# Substitutions in a minibinder against a YCII-related protein

The target was a YCII-related domain-containing protein from Persicobacter, possibly a single domain of it.

Target sequence: MKDYMILIFPEGSPEKHQPEQGGNDNISDIGRYLEKLSLQGHLKEAQPFDPGAVTIRGSQGDFEVTSIPPNEVDSAGYYIITAENMQEAVNIAKNDPRFNQGKWRMEIRSVMQIEGIDDEAAIIDNSLE

Starting binder sequence: SEEEEILRLAREYRRKGVMALIAIMTALGRFGYIPDEVLERIFEEYGLSEREQESVRRFVNYYEELFRRQ

Predicted complex (target, then binder):
């Protein structure tokens, strides 16, 4: 089992990804999909993003900082899932009900989990004795 | 009542180890809103931090506003 991050991006014209058209029906389906993943032990984390983003490029003394307006944000949120391999991670991602309405792009990356906090928070509490 | 159903859903999800966000998404999709009193009970039962509670309120407000404009 490896960890995979899935970054979720709307694709195409902003006019074609109108929130009011898919908001209420789609969110319940996404909730059900994530519940299924959670109960199967595949879902470690899922978070929506606040609107807006900033990028920073360059080096010390020569930075370029670019703000992305809220209606032009490339990512809606992310998942962290567990899967045996990338093919399984892709198959899991394909089942996201977002793909039933509009066009979406997902970027899936294997995560090198070197250190973490979730289970280690409990371990840290025990180690303080 | 809808409030009782939302709370029952959230408690079942919590018992199964399902994230609060997922219970909230499911409730929003099924009922279109979540009363403030119900949200506070969910925050207490899941043990969400104040920062997590603030984030959930922004998320819920966003979708409730979206539903009102339809």
């Amino acid at each position: 089992m490896k960890d995979y991050m899935i970054l979720i991006f709307p694709e195409g014209s902003p006019e074609k990804h109108q929130p009011e058209q898919g908001g209420n029906d789609n969110i319940s389906d996404i909730g059900r999909y994530l519940e299924k993943l959670s109960l199967q032990g595949h879902l470690k984390e899922a978070q929506p993003f606040d609107p807006g983003a900033v990028t920073i490029r360059g080096s010390q003394g020569d930075f370029e900082v670019t703000s992305i307006p809220p209606n032009e944000v490339d990512s809606a949120g992310y998942y962290i899932i567990t899967a045996e391999n990338m093919q399984e991670a892709v198959n899991i991602a394909k089942n996201d009900p977002r793909f039933n309405q509009g066009k979406w792009r997902m970027e899936i990356r294997s995560v090198m989990q070197i250190e973490g906090i979730d289970d280690e928070a409990a371990i840290i509490d025990n180690s303080l004795e | 009542s809808e409030e009782e159903e939302i709370l029952r859903l959230a408690r079942e999800y919590r018992r199964k180890g399902v994230m609060a966000l997922i219970a909230i998404m499911t409730a929003l999709g099924r009922f279109g809103y979540i009363p403030d009193e119900v949200l506070e009970r969910i925050f207490e039962e899941y043990g969400l931090s104040e920062r997590e509670q603030e984030s959930v309120r922004r998320f819920v407000n966003y979708y409730e506003e979206l539903f009102r404009r339809q």

All structures and binding changes here were predicted by computer, not measured at the bench.

## Round 1

Y13H+F67W was predicted to weaken binding greatly relative to the starting design. Binder Tyr13 had hydrogen-bonded to target Glu35, and binder Phe67 had rested against target Gly23 and Asn24. The variant could not be placed reliably, so neither the shorter histidine nor the bulkier tryptophan could be singled out.

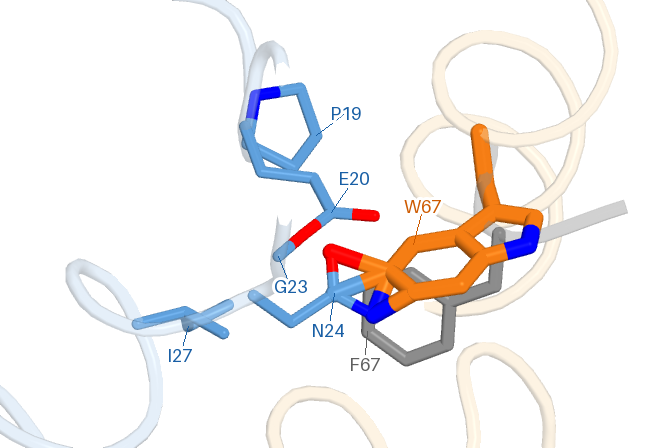
F67W near target Gly23 and Asn24, with the old side chain gray, the new one orange and target residues blue. Only one of the repeated predictions is pictured each time, with dashes for its possible hydrogen bonds; a bond that most other predictions lack is treated as absent in the text.

## Round 2

Relative to the running best, still the starting design, R51S was predicted to bind about the same. Neither arginine nor serine at this helix 4 position held a contact with the target. Elsewhere, binder Phe67 reached target Pro19 and binder Met19 left target Glu45. Arg51 was retained.

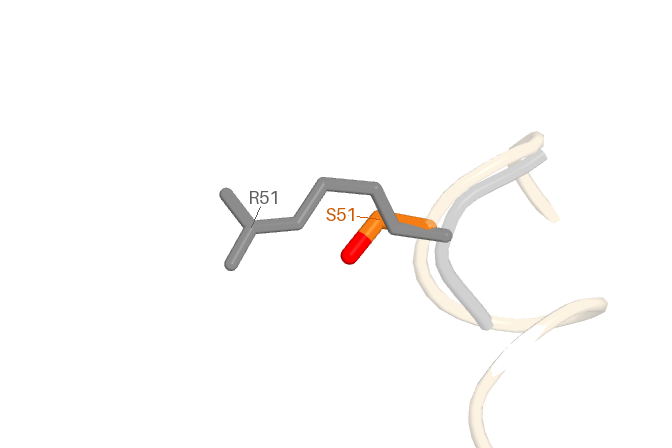
R51S, with no target residue close enough to draw.

## Round 3

F59Y was expected to weaken the complex. Binder Phe59, in helix 4, had lain against target Pro48, and the tyrosine variant had no dependable binding position. The added hydroxyl may have been hard to accommodate in a nonpolar contact.

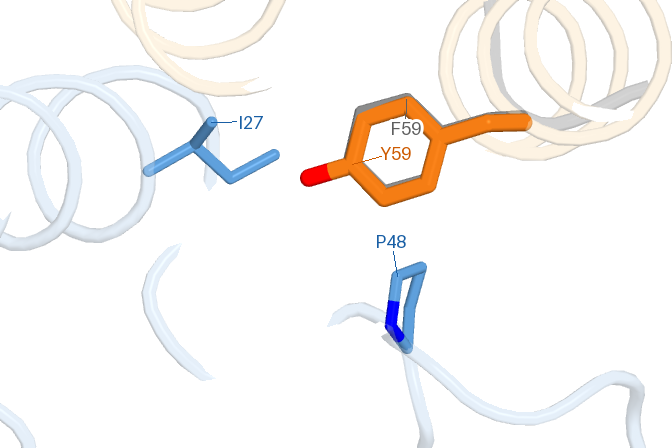
F59Y beside target Ile27 and Pro48.

## Round 4

Under M19D+T26S, predicted binding was much worse, and the binder's placement was uncertain. Its loop residue Met19 had touched target Glu45, while its Thr26 had only grazed target Ser28 and Gly31. Aspartate could have repelled Glu45, though the loss of threonine's methyl group may also have mattered.

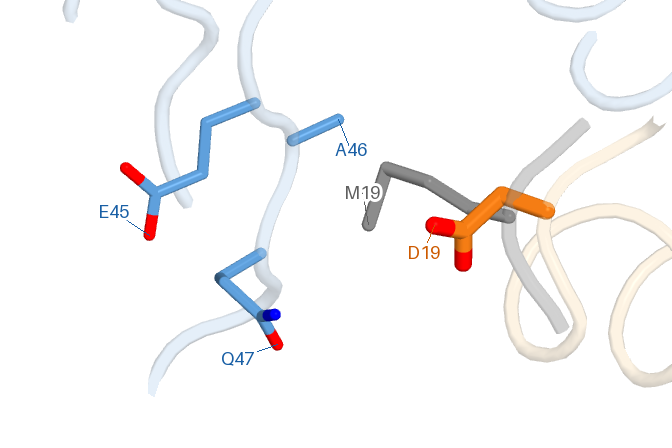
M19D near target Glu45, Ala46 and Gln47.

## Round 5

L21F+G29A drew a prediction of much weaker binding. In binder helix 2, Leu21 had contacted target Pro48, and Gly29 had skimmed target Asn24, Ile27 and Ser28. Both substitutions added bulk, so crowding was plausible, but no reliable complex emerged to show it.

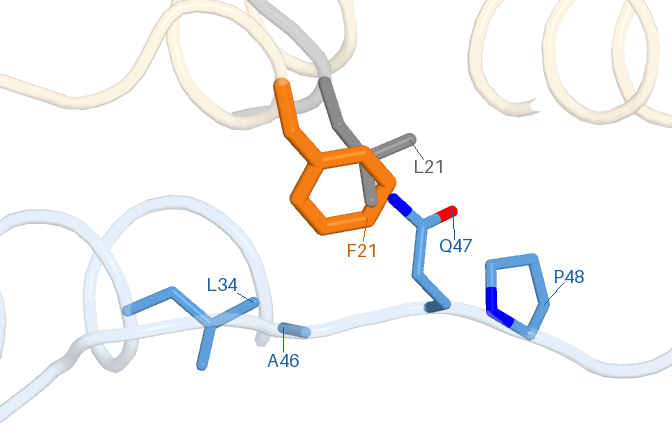
L21F among target Leu34, Ala46, Gln47 and Pro48.

## Round 6

Compared with the running best, M25I+Q70N was predicted to bind far worse. Binder Met25 had nestled among Ile27, Ile30, Gly31 and Leu34 of a target helix, while the terminal Gln70 had only brushed target Pro19 and Asn24. Shorter, branched isoleucine may have fitted that hydrophobic patch poorly, but the substitutions were not separated and the variant's placement was unresolved.

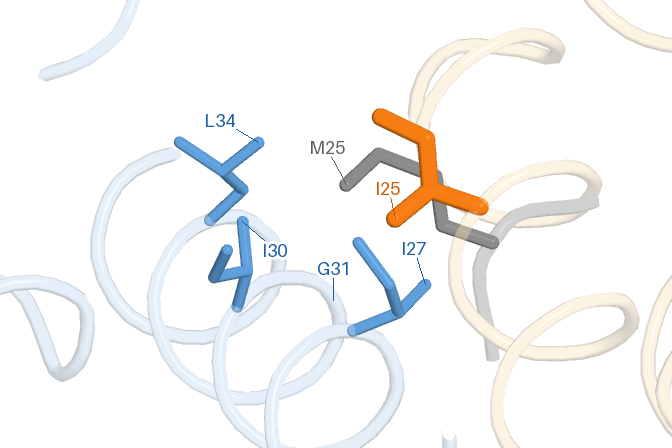
M25I facing target Ile27, Ile30, Gly31 and Leu34.

## Round 7

R8E+T26V was expected to strengthen the complex greatly, and became the running best. Binder position 8, in helix 1, stayed clear of the target. In helix 2, Val26 settled against target Gly31, which threonine had only grazed, while binder Met19 lost its contact with target Glu45. Glycine leaves its stretch of helix exposed, and swapping a hydroxyl for a methyl plausibly gave it a better nonpolar cover, although this round did not isolate that effect.

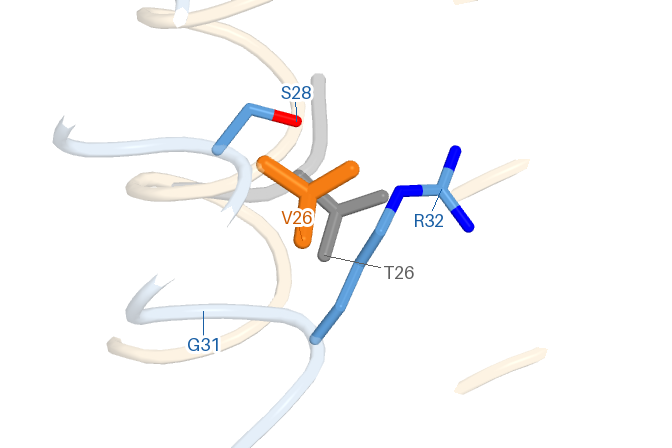
T26V opposite target Ser28, Gly31 and Arg32.

## Round 8

Under A23L+F67R, predicted binding was better, and both substitutions were carried forward. Binder position 23 had no lasting target contact before or after. Binder Arg67 traded phenylalanine's contacts with target Gly23 and Asn24 for a salt bridge to target Asp25. Binder Tyr63 also gained a hydrogen bond to Asp25, and binder Leu21 reached target Ala46. Charge pairing may have helped, but a contribution from Leu23 could not be excluded.

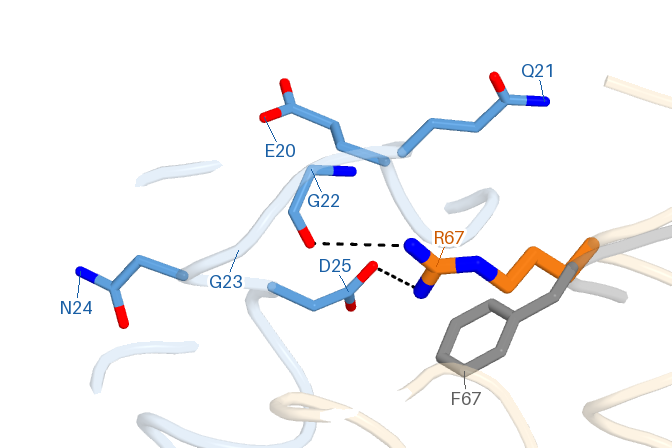
F67R near target Gly23, Asn24 and Asp25.

## Round 9

The prediction for V26T was much weaker binding than the running best. Binder Val26 had by now been touching target Gly31 and Arg32, and threonine kept neither contact. Binder Met25 also lost target Gly31, though binder Arg67 gained target Pro19. This reversal isolated position 26: valine and threonine are similar in shape, so valine's nonpolar character was the likely advantage. Val26 stayed.

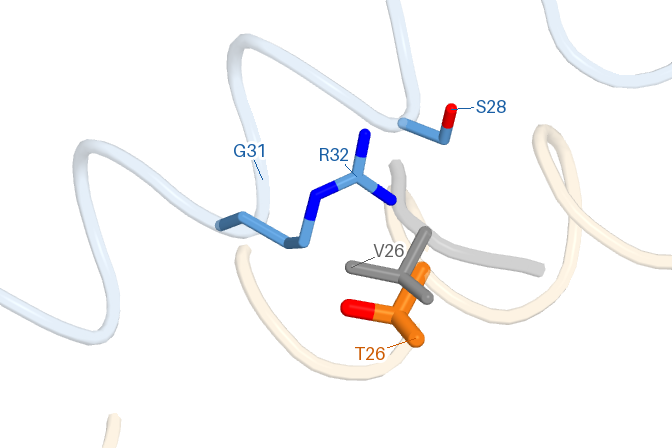
V26T beside target Ser28, Gly31 and Arg32.

## Round 10

Relative to the running best, Y13L was predicted to bind worse. Binder Tyr13, in helix 1, had leaned on target Glu35 and hydrogen-bonded to both it and target Arg32. Leucine still touched Glu35 but could form no side-chain hydrogen bonds, suggesting that the tyrosine hydroxyl was useful.

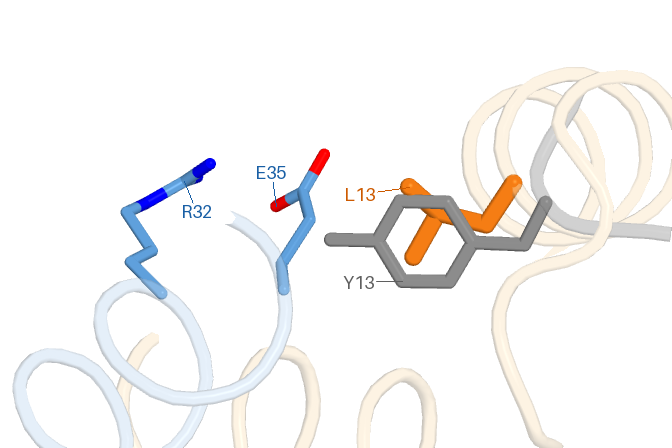
Y13L near target Arg32 and Glu35.

## Round 11

Y13W+V26K was expected to weaken the complex greatly. Binder Trp13 kept none of tyrosine's contacts. Binder Lys26 still lay against target Gly31 and Arg32 and added a salt bridge to target Glu35. Elsewhere, binder Met25 lost target Gly31 and binder Met19 gained target Leu43. The new charge pair did not rescue the variant, and either substitution could have caused the decline.

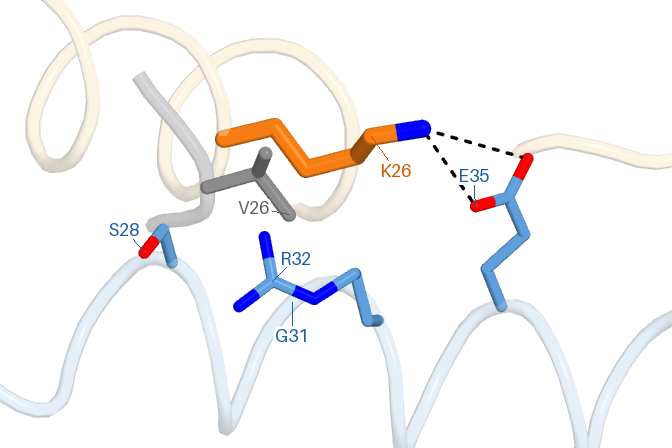
V26K among target Gly31, Arg32 and Glu35.

## Round 12

Under K16R+M19K, predicted binding was worse. Arginine at binder position 16 preserved lysine's contact with target Leu39. Binder Lys19 lost methionine's contact with target Glu45 and formed no stable salt bridge, despite the opposite charges. That loss may have contributed, although the methionine contact had also vanished without evident harm in rounds 2 and 7.

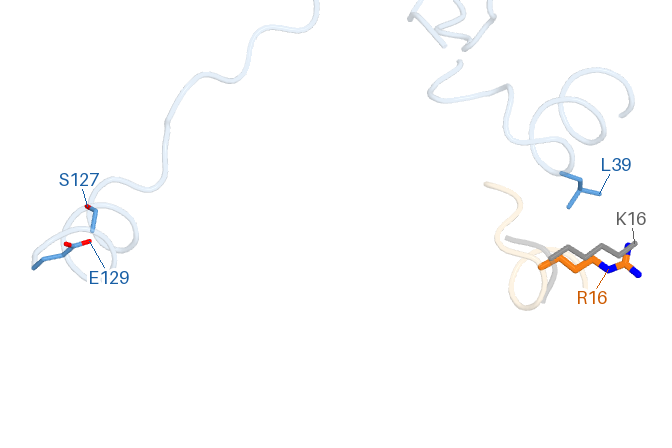
K16R near target Leu39, Ser127 and Glu129.

## Round 13

R30D was predicted to improve binding, and became the running best. In binder helix 2, Arg30 had made only glancing contact with target Ser28. Aspartate hydrogen-bonded to Ser28 and formed a salt bridge with target Arg32, so the gain probably came from placing a complementary charge where a like charge had been. It came even though binder Arg67 lost its salt bridge to target Asp25.

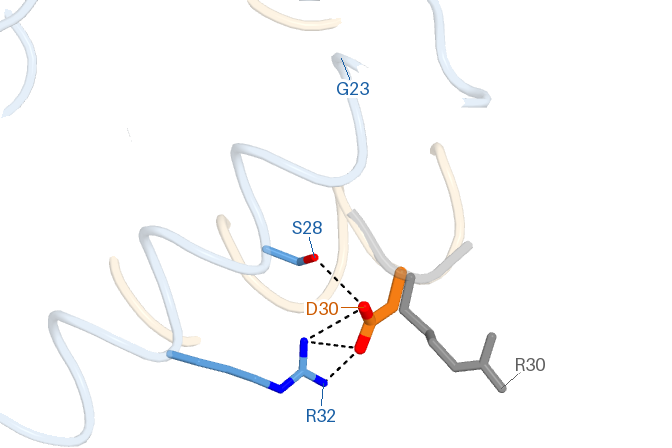
R30D beside target Ser28 and Arg32.

## Round 14

Against the running best, F59W was modelled as binding far worse. Binder Trp59 touched target Ile27 and Pro48, as phenylalanine had, and binder Leu66 gained target Pro19. These contacts did not explain the decline. Together with the tyrosine result, it hinted at a site with little tolerance for a larger or more polar ring.

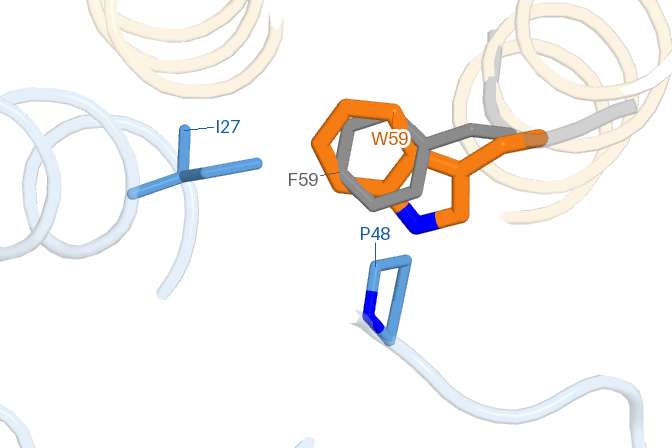
F59W next to target Ile27 and Pro48.

## Round 15

R14A+L21K was expected to weaken the complex substantially. Binder position 14 did not engage the target in either form. Binder Leu21 had covered Ala46 and Pro48 on a target strand. Lysine instead formed a salt bridge with target Glu45 and a hydrogen bond to the Ala46 backbone. Meanwhile, binder Arg58 lost its salt bridge to target Asp50, and binder Phe59 left target Ile27. The polar bonds may have been a poor exchange for leucine's fit, though R14A was not tested alone.

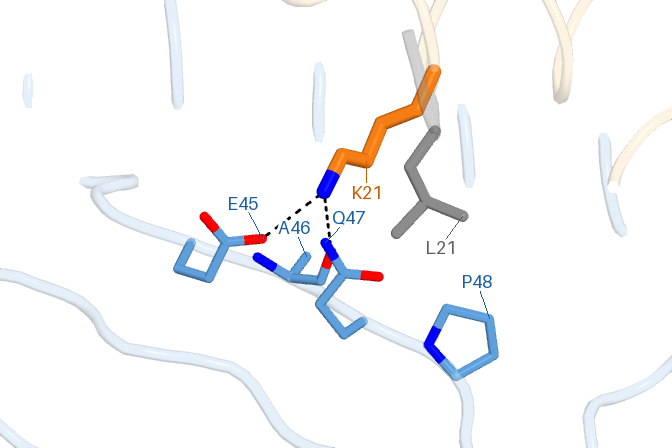
L21K along target Glu45, Ala46, Gln47 and Pro48.

## Round 16

Under F59A+Y62N, predicted binding was far worse, with no trustworthy arrangement of the complex. In binder helix 4, Phe59 had contacted target Ile27 and Pro48, and Tyr62 had rested on target Pro51. Aromatic rings stack well against proline, and removing both probably stripped away much of this helix's contact surface.

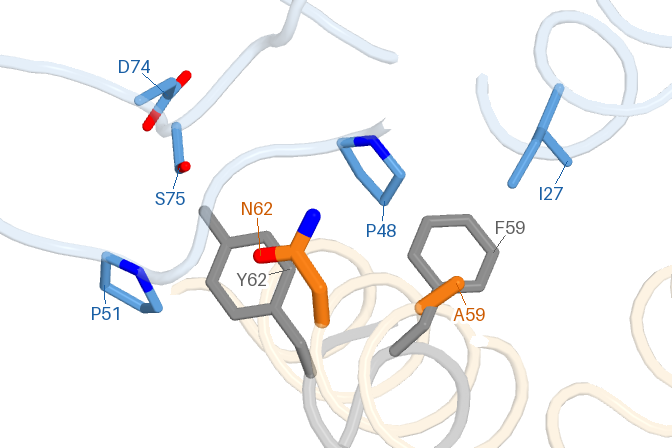
F59A+Y62N laid onto the earlier design's pose, near target Ile27, Pro48 and Pro51.

## Round 17

L21A+I22V gave much weaker predicted binding than the running best. Binder Ala21 only brushed target Ala46 and Gln47, losing leucine's contact with Pro48. Binder Val22 kept isoleucine's partners, target Gly31, Leu34 and Glu35, but binder Met25 lost Gly31. Shortening these neighboring side chains probably loosened the hydrophobic center of the interface, with each one's share unknown.

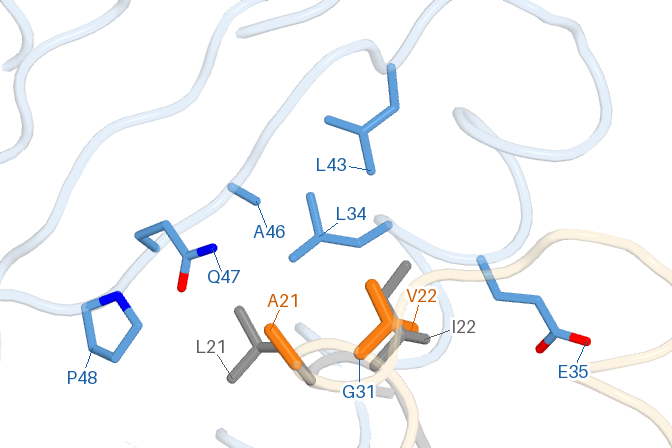
L21A+I22V facing target Gly31, Leu34, Glu35, Ala46 and Pro48.

## Round 18

Relative to the running best, Y13F+I22M was predicted to bind far worse. Phenylalanine lacked the hydroxyl with which binder Tyr13 had bonded to target Glu35. Flexible methionine replaced the branched Ile22 that had sat against target Gly31, Leu34 and Glu35. Either could have mattered, and the modelled complex was too uncertain to tell.

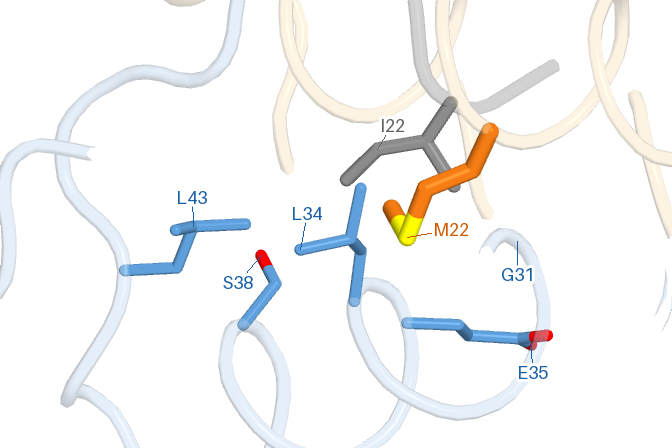
I22M near target Gly31, Leu34 and Glu35.

## The resulting design

The overall best design came from round 13 and carried R8E+A23L+T26V+R30D+F67R. Its interface was modelled with confidence, and it was predicted to bind far better than the starting design.

Final binder sequence: SEEEEILELAREYRRKGVMALILIMVALGDFGYIPDEVLERIFEEYGLSEREQESVRRFVNYYEELRRRQ

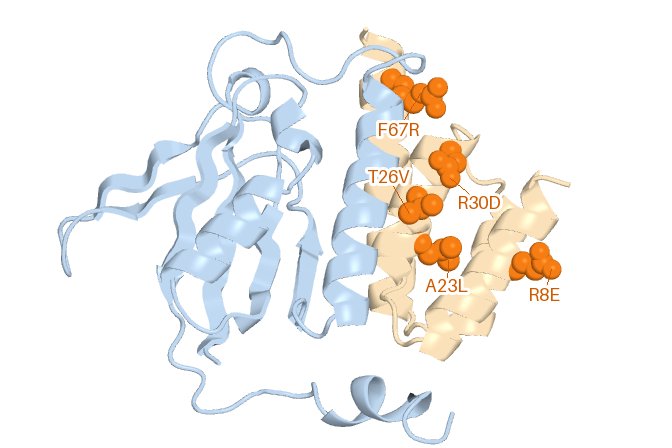
The whole final complex, with the target pale blue, the binder pale orange and side chains that differ from the start as orange spheres.

## What the target wants from a binder

The predictions favored a closely fitted hydrophobic center on binder helix 2. Ile22, Met25 and Val26 covered the target helix around Gly31 and Leu34, while Leu21 covered target Ala46 and Pro48. The evidence was clearest at position 26, where valine was much preferred to polar threonine. Positions 21, 22 and 25 were changed only in paired substitutions, all unfavorable.

On binder helix 4, the predictions favored phenylalanine at position 59, against target Ile27 and Pro48, over tyrosine or tryptophan. Binder Tyr62 and Tyr63 added aromatic contacts with target Pro51 and Ile27, respectively. On the other flank, binder Lys16 and Val18 touched target Leu39.

Around this center, the favored polar residues were binder Tyr13, bonding to target Glu35, and Asp30, pairing with target Ser28 and Arg32. Binder Arg58 also paired with target Asp50, though it was never varied. The value of binder Glu8, Leu23 and Arg67 individually remained unknown, and Arg67 ended against target Asn24 without its salt bridge.

The predictions argued against variants that shrank or enlarged the central side chains, replaced Tyr13, or put a charge at binder position 19, 21 or 26, even when a new salt bridge appeared.